A minibinder against a DNA repair protein from Hymenobacteraceae

The target is a DNA repair protein from Hymenobacteraceae, possibly a single domain of it.

Target sequence: MTKVEEYTSKIVAKSELLAEVELAYKSKLKPSERTKITCSTDIYTYLTKIYGDNIAHVEYFYVILLNRANHVLGWNIISKGGVAGTVADPKIILQAALLANASSIILAHNHPSGNTKPSSADIQLTKKVKQAGEFMDMPILDHVILTEEGYYSFADEGIL

Starting binder sequence: MSLREFLKALIRIIRELAKKSFERSDDDGRFVPKEKSSSSSKEEIKKLQELSWKVLDILLEIS

Co-folded model of the target and the binder:
């Protein structure tokens, strides 16, 4: 198997969450029905709906995809089922956003431990995605770390 | 044409092609391939994923 074929297999495996799921044929939400994001509280409220009871159990890394009006287009899971320190690949994040034709994105993950402080890996990942996003005219609006009782916003804390 | 200009052009093309291939699911809000994918549509999606991966690999390398 060539290097290209190995790479292709990895892309397909990681992107199968986007392609493998045969979803029911449903109408799209009208623009008036989309969630609008104006502040970190809106992000937290939206994310608690997505996470449900999982927020305290296992780390999930999400990307939230937004249009130019800051309405949520959708979301994707970037990684799940990890132990402490979810491994998130900046290329997978950016690929999801690019293929969704997002105007902007929000990064999110939870800390089941209850510790809201970002790790150095969280900070480095955010910087990489931010730089590439700016090149693509796709700003990162925030990175939010959730716990059962609260959240940490990179934007609110001035480290975005 | 510079590498930066080439990458920006490819990114623009990928965005246009992606509009045709992906949509938001009404069930849970996930962004997914458009329904009723034929086998040729699945192959086109795979090629788009491969192209986007290569473009992003280069972008992250020069960033």
């Amino acid at each position: 198997m060539t290097k290209v074929e190995e790479y292709t297999s990895k892309i397909v495996a990681k992107s199968e969450l986007l392609a493998e799921v045969e979803l029911a044929y449903k109408s799209k939400l009208k623009p008036s029905e989309r969630t609008k994001i104006t502040c970190s509280t809106d992000i937290y409220t939206y994310l608690t709906k997505i996470y449900g009871d999982n927020i305290a159990h296992v780390e999930y890394f999400y990307v939230i995809l937004l249009n130019r009006a800051n309405h949520v287009l959708g979301w994707n899971i970037i990684s799940k089922g990890g132990v402490a320190g979810t491994v998130a690949d900046p290329k997978i994040i950016l690929q999801a956003a690019l293929l969704a034709n997002a105007s902007s994105i929000i990064l999110a993950h939870n800390h089941p431990s209850g510790n809201t402080k970002p790790s150095s890996a969280d900070i480095q990942l955010t910087k990489k995605v931010k730089q590439a996003g700016e090149f693509m005219d796709m700003p990162i609006l925030d990175h939010v770390i959730l716990t059962e009782e609260g959240y940490y916003s990179f934007a609110d804390e001035g480290i975005l | 044409m510079s590498l930066r200009e080439f990458l920006k052009a490819l990114i623009r093309i990928i965005r246009e092609l992606a509009k045709k291939s992906f949509e938001r699911s009404d069930d849970d809000g996930r962004f997914v391939p458009k329904e009723k994918s034929s086998s040729s549509s699945k192959e086109e999606i795979k090629k788009l994923q491969e192209l986007s991966w290569k473009v992003l690999d280069i972008l992250l390398e020069i960033s």

The structures and the effects on binding described here all come from computation; nothing has been measured in an experiment.

Problem: The first mutant carries D26E, a substitution in a binder loop that lengthens an acidic side chain by one carbon. What happens to predicted affinity?

Solution: It stays about level. A mutant replaces the best design so far only when predicted affinity rises, so the start is kept. Asp26 has no steady partner on the target, and Glu26 only grazes target Pro31. The pose shifts, and binder Trp53 loses its packing on target Ile11. The charge is unchanged and little is touched, which probably explains the small effect.

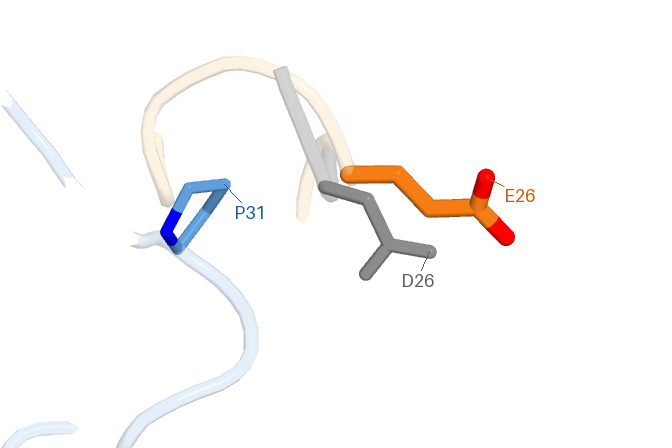
Close-up of D26E with target Pro31, the old binder laid onto the new pose; the old side chain is gray, the new one orange and the target blue. Dashes in these pictures mark polar contacts in a single prediction; the text follows the consensus of the predictions, so the two can differ.

Problem: I11M places a longer, more flexible hydrophobic side chain in the middle of the binder's first helix. Does the extra reach help?

Solution: Predicted affinity is essentially unchanged, and the start remains the best design so far. Ile11 packs on target Phe135; Met11 touches Leu98, Phe135 and Met136. Elsewhere, binder Lys8 loses its hydrogen bond to the backbone of Phe135, and binder Leu56 loses Met136. The losses may offset the wider hydrophobic contact.

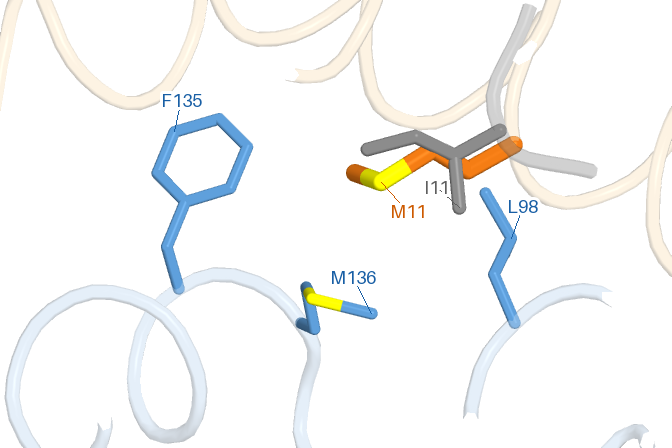
Close-up of I11M with target Leu98, Phe135 and Met136.

Problem: R30K swaps one positively charged side chain for another in the binder's second strand. Is arginine needed here?

Solution: Apparently not, since predicted affinity barely moves; the mutant is not carried forward. Arg30 packs on target Trp75, whereas Lys30, in a shifted pose, makes only slight contact with target Ser27. The positive charge is kept, but the contacts alone do not explain why losing Trp75 costs so little.

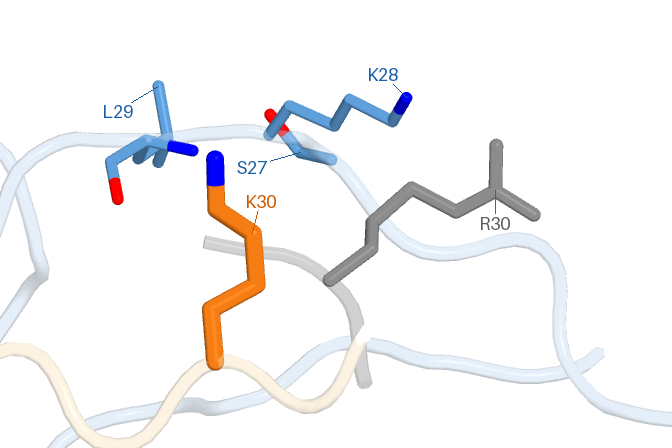
Close-up of R30K with target Ser27, Lys28 and Leu29, the old binder laid onto the new pose.

Problem: The mutant I11V/D26N/S52L shortens a hydrophobic side chain in helix 1, removes a loop charge and turns a small polar residue of helix 2 into a greasy one. What is the combined effect?

Solution: Predicted affinity falls, and the start stays in place. Ile11 packs on target Phe135, but Val11 packs on Met136 instead. Residue 26 has no steady target contact before or after. Ser52 gives up a hydrogen bond to target Gln95, and Leu52 only brushes Leu98 and Met136. A polar partner left unsatisfied may contribute, though three substitutions made together cannot be told apart.

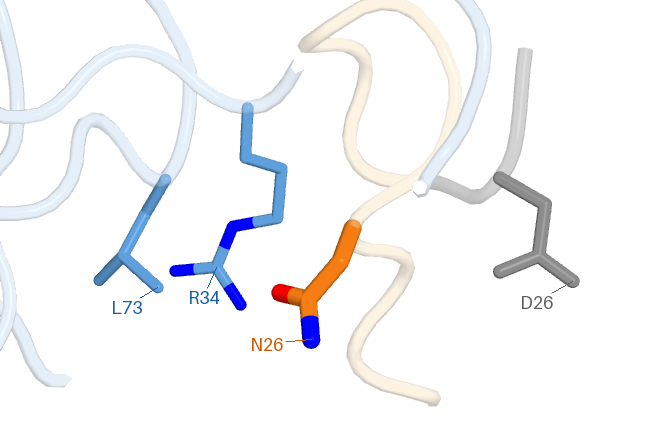
Close-up of D26N with target Arg34 and Leu73, the old binder laid onto the new pose.

Problem: D26E/R30K/L60I joins two substitutions already seen with a third, which reshapes a hydrophobic side chain near the end of helix 2. Do they add up to anything?

Solution: Predicted affinity is about the same, so nothing is carried forward. Glu26 now forms a salt bridge with target Lys28, and Lys30 keeps the packing on Trp75. Leu60 touches target Pro90, Lys91 and Leu94, while Ile60 keeps only Leu94. The new charge pairing may be balanced by the lost hydrophobic contact.

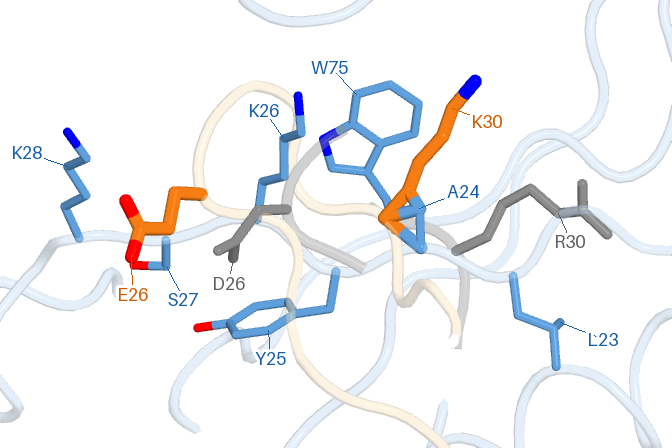
Close-up of R30K and D26E with target residues including Tyr25, Lys28 and Trp75.

Problem: S52W puts a large aromatic side chain where helix 2 has a small serine. Does more surface mean tighter binding?

Solution: No, predicted affinity falls, and Ser52 is retained. The hydrogen bond between Ser52 and target Gln95 disappears. Trp52 does pack on target Leu94, Leu98 and Met136, but the pose shifts, and binder Arg15 and Ala18 lose their packing on target Asn101 and Leu99. The likely reason is size: the bulky ring gains its own contacts at the expense of its neighbors'.

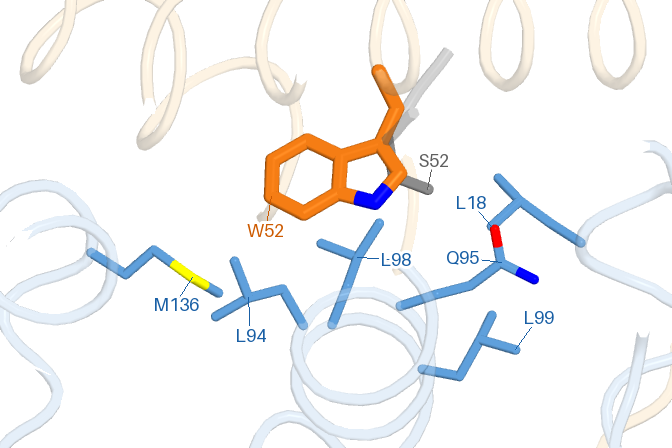
Close-up of S52W with target residues including Leu94, Gln95, Leu98 and Met136.

Problem: W53M, next door on helix 2, replaces a broad aromatic ring with a slimmer, flexible side chain. Is the ring essential?

Solution: Predicted affinity holds steady, so tryptophan stays only because the mutant offers no gain. Trp53 packs on target Ile11, Lys91, Ile92 and Gln95; Met53 keeps Lys91 and Gln95. Binder Leu56 also loses Leu98 and Met136, while binder Phe22 picks up target Leu18. Methionine is hydrophobic too, which may be why it preserves enough of the contact.

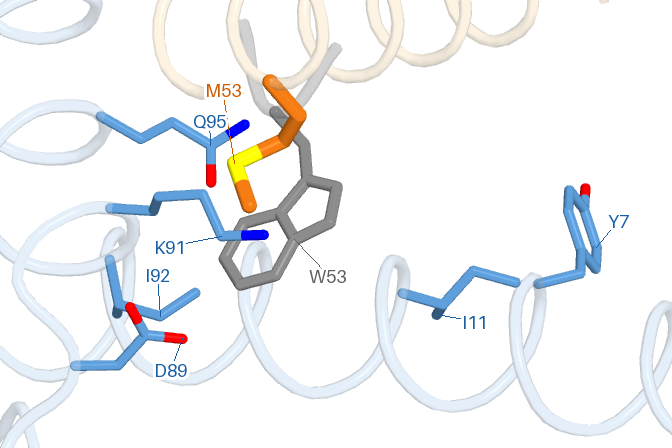
Close-up of W53M with target residues including Ile11, Lys91, Ile92 and Gln95.

Problem: D28I/K46W/L48W places three large hydrophobic side chains, one in a loop and two at the start of helix 2. How does the target receive them?

Solution: Predicted affinity falls steeply, and the mutant is dropped. Residue 28 keeps its backbone hydrogen bond to target Trp75, so that link survives the change of side chain. Lys46 and Leu48, however, lose their packing on target Val12 and Leu99, and neither new tryptophan finds a steady partner. The bulky rings probably do not fit there, but the trio does not show which substitution does the harm.

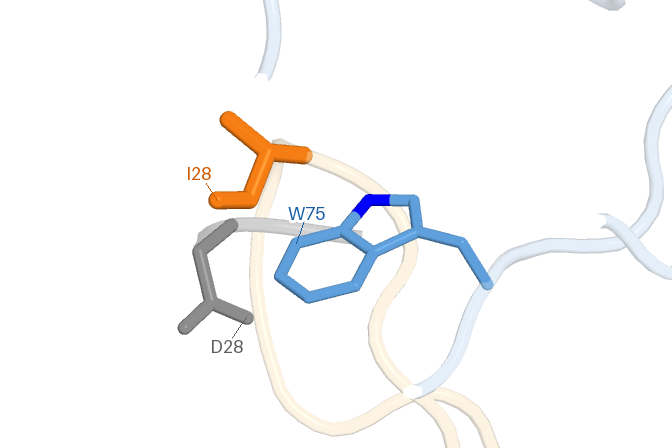
Close-up of D28I with target Trp75, the old binder laid onto the new pose.

Problem: E35N removes a negative charge from the loop between strand 2 and helix 2. Does the target notice?

Solution: Hardly; predicted affinity is about the same, and Glu35 stays. Neither side chain has a steady target contact. The pose shifts enough for binder Arg15 to lose its packing on target Asn101, without a clear cost. A position this far from the target probably has little direct say in binding.

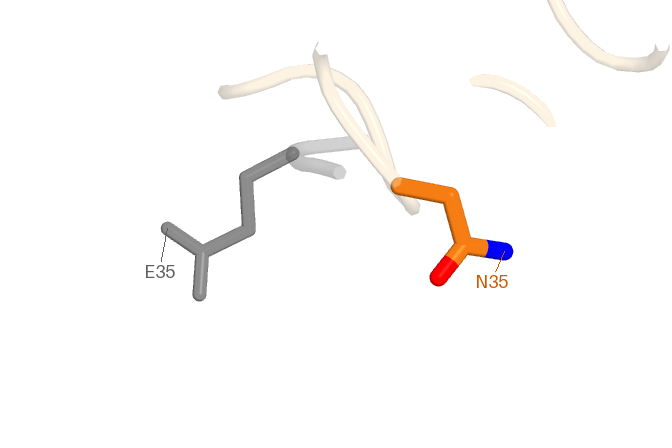
Close-up of E35N, the old binder laid onto the new pose, with no target residue near enough to be drawn.

Problem: R30Q returns to strand 2, this time removing the positive charge while keeping a polar side chain. Does the charge matter?

Solution: Seemingly little, as predicted affinity is level and the best design so far does not change. Both Arg30 and Gln30 pack on target Trp75, though binder Trp53 loses Ile11. Since glutamine is neutral, contact with the ring probably does not depend on a full charge.

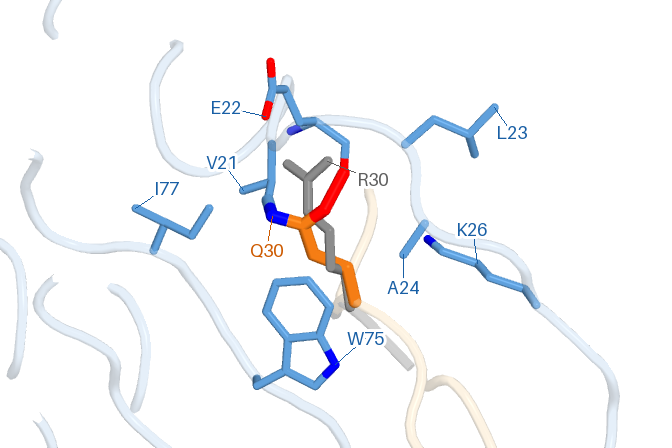
Close-up of R30Q with target residues including Trp75 and Ile77.

Problem: I11L/E35R/K36F changes the shape of a hydrophobic residue in helix 1 and two residues in the loop before helix 2. Where does this mutant land?

Solution: Level with the best design so far, which is kept. Leu11 touches target Leu98, Phe135 and Met136, where Ile11 packs on Phe135 alone. Residues 35 and 36 have no steady target contact in either version. Position 11 stays hydrophobic throughout, which fits the unchanged prediction, although the extra contacts bring no visible gain.

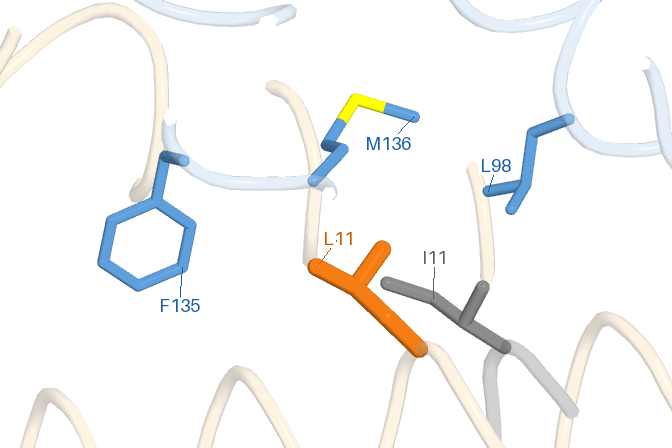
Close-up of I11L with target Leu98, Phe135 and Met136.

Problem: R30E/E35N/D57E reverses a charge in strand 2, neutralizes one in the loop and lengthens an acidic side chain in helix 2. What is the result?

Solution: Predicted affinity drops drastically, and the mutant is rejected. The model settles on no reliable arrangement, so there are no new contacts to read. What is at stake is Arg30 packing on target Trp75, and Asp57 packing on and forming a salt bridge with target Lys91. E35N is neutral by itself, so the trouble more likely involves R30E, D57E or the combination.

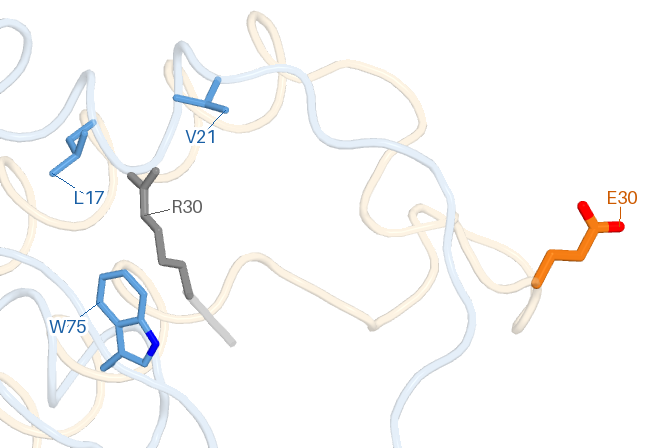
Close-up of R30E with target Leu17, Val21 and Trp75, the variant laid onto the earlier design's pose.

Problem: G29T gives a side chain to a bare glycine in strand 2. Does the strand tolerate it?

Solution: It does, with predicted affinity about the same, and glycine is kept. Gly29 shares a backbone-to-backbone hydrogen bond with target Trp75. That bond is absent in the shifted pose, where Thr29 makes only light contact with target Tyr25. The listed contacts show a loss, so they do not explain the steady prediction.

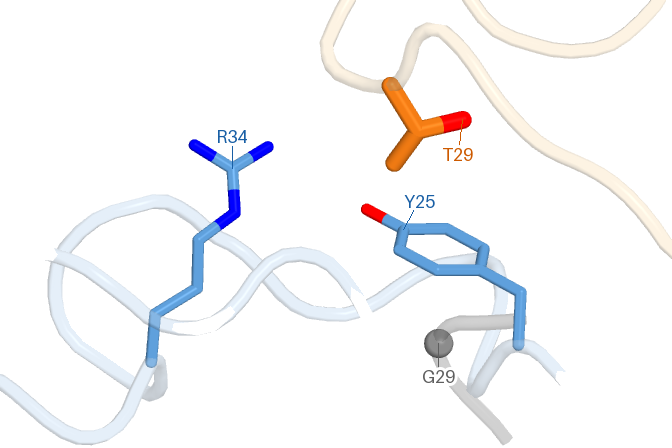
Close-up of G29T with target Tyr25 and Arg34, the old binder laid onto the new pose.

Problem: D26E/D57E/S63I lengthens two acidic side chains and makes the binder's last residue hydrophobic. Is this an improvement?

Solution: Yes, predicted affinity rises, and all three substitutions are carried forward. Glu26 has no steady contact. Glu57 still packs on target Lys91 but no longer shows the salt bridge. Ser63 touches nothing steadily, while Ile63 packs on target Gln131 and Ala132. This added hydrophobic contact is a plausible source of the gain. D26E alone is neutral, but D57E and S63I are never separated.

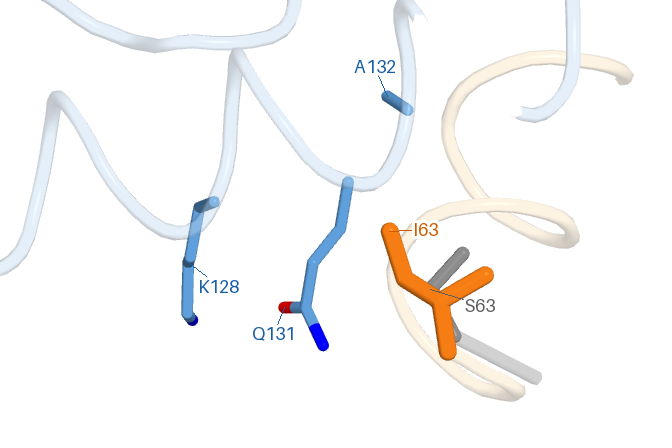
Close-up of S63I with target Lys128, Gln131 and Ala132.

Problem: Starting now from that design, L7V/R15S/E57K trims two side chains of helix 1 and reverses the charge at position 57. Does the interface hold?

Solution: No, predicted affinity collapses, and the mutant is discarded. Once more the model finds no dependable pose. Before the change, Leu7 packs on target Phe135, Arg15 packs on Leu98 and hydrogen-bonds to the backbone of Ala102 and Met136, and Glu57 packs on Lys91. Serine is too short to replace arginine's reach, which may matter, but the three effects cannot be divided.

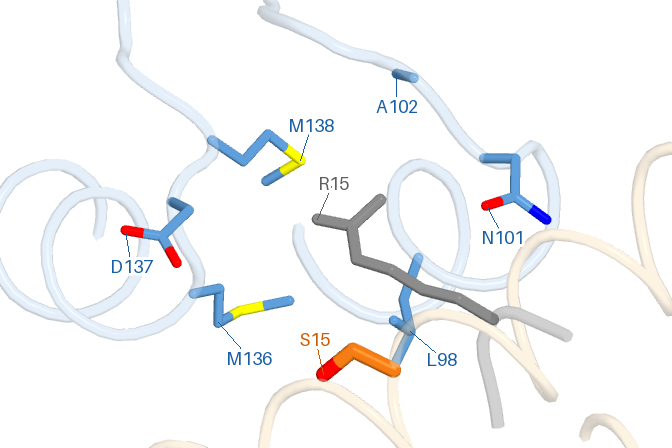
Close-up of R15S with target residues including Leu98, Asn101, Ala102 and Met136, the variant laid onto the earlier design's pose.

Problem: R24F replaces a charged side chain in the binder's first strand with an aromatic one. Is that a good trade?

Solution: It is, because predicted affinity rises again, and Phe24 joins the best design so far. Arg24 packs on target Leu73 and hydrogen-bonds to its backbone; Phe24 packs on Gly74 and Trp75 instead. With the shift, binder Gly29 gains a backbone-to-backbone hydrogen bond with Ile77, and binder Phe31 gains Leu73. An aromatic ring beside Trp75 probably suits this spot better than a charge.

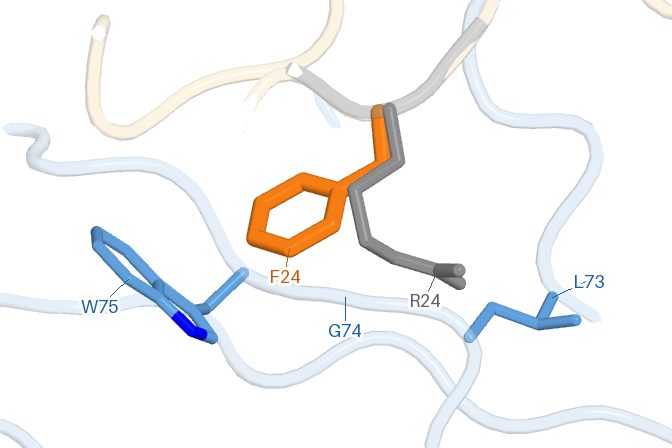
Close-up of R24F with target Leu73, Gly74 and Trp75, the old binder laid onto the new pose.

Problem: S52A, made in this newer design, removes little more than a hydroxyl group from helix 2. Can so small a change matter?

Solution: It can, since predicted affinity falls and serine is kept. Ser52 hydrogen-bonds to target Gln95; Ala52 makes only faint contact with Gln95, Leu98 and Leu99. Alanine is small but cannot form that side-chain hydrogen bond, the likeliest reason for the drop.

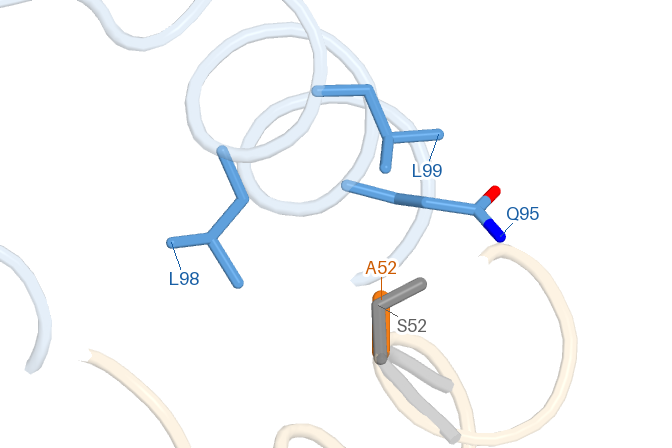
Close-up of S52A with target Gln95, Leu98 and Leu99.

Problem: L60I tests the end of helix 2 by itself. Does the branched shape change the outcome?

Solution: Predicted affinity is about the same, and Leu60 stays. Leu60 packs on target Pro90 and Lys91, while Ile60 packs on Lys91 and Lys128. One hydrophobic contact is exchanged for another of similar size, which probably accounts for the even result.

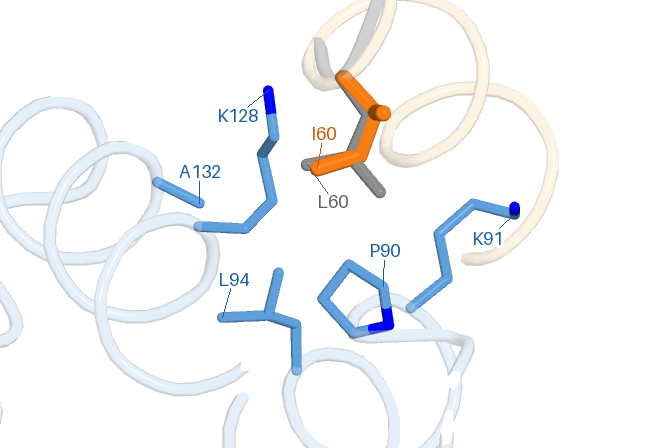
Close-up of L60I with target residues including Pro90, Lys91 and Lys128, the old binder laid onto the new pose.

The best design overall is therefore the start plus D26E/D57E/S63I and R24F, with a predicted affinity far above that of the starting binder.

Final binder sequence: MSLREFLKALIRIIRELAKKSFEFSEDDGRFVPKEKSSSSSKEEIKKLQELSWKVLEILLEII

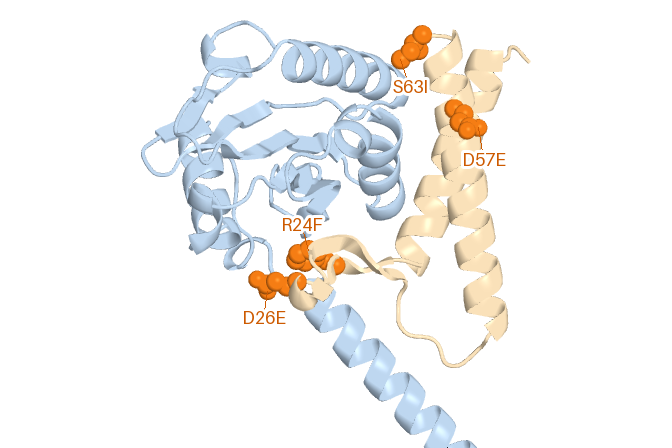
The whole final complex, target pale blue and binder pale orange, with the side chains that differ from the start as orange spheres.

What does this target want from a binder? The predictions favor hydrophobic side chains against target Phe135 and its neighbors, supplied by Leu7, Ile11 and Leu59. Position 11 accepts methionine alone and leucine in a combination; valine appears only in a mutant that loses affinity. At position 52 the advice is clearest: keep serine, which hydrogen-bonds to Gln95, because alanine and tryptophan each lower predicted affinity alone, and leucine does so in company.

Near Trp75, an aromatic residue at position 24 is favored over arginine. Position 30 tolerates arginine, lysine or glutamine, while glutamate is best avoided on limited evidence. Beside Lys91, an acidic residue at 57 is a sensible choice, and lysine there is a risk, though neither is tested alone. A hydrophobic residue at 63 looks useful with the same reservation. Positions 53 and 60 need hydrophobic contact but not one exact side chain. Arg15, with its hydrogen bonds to Asn101 and the backbone of Ala102, is worth preserving, as is Leu48 on Leu99, though their replacements fail only within groups. Above all, the predictions caution against adding bulk for its own sake: a larger side chain helps only where the target has room for it.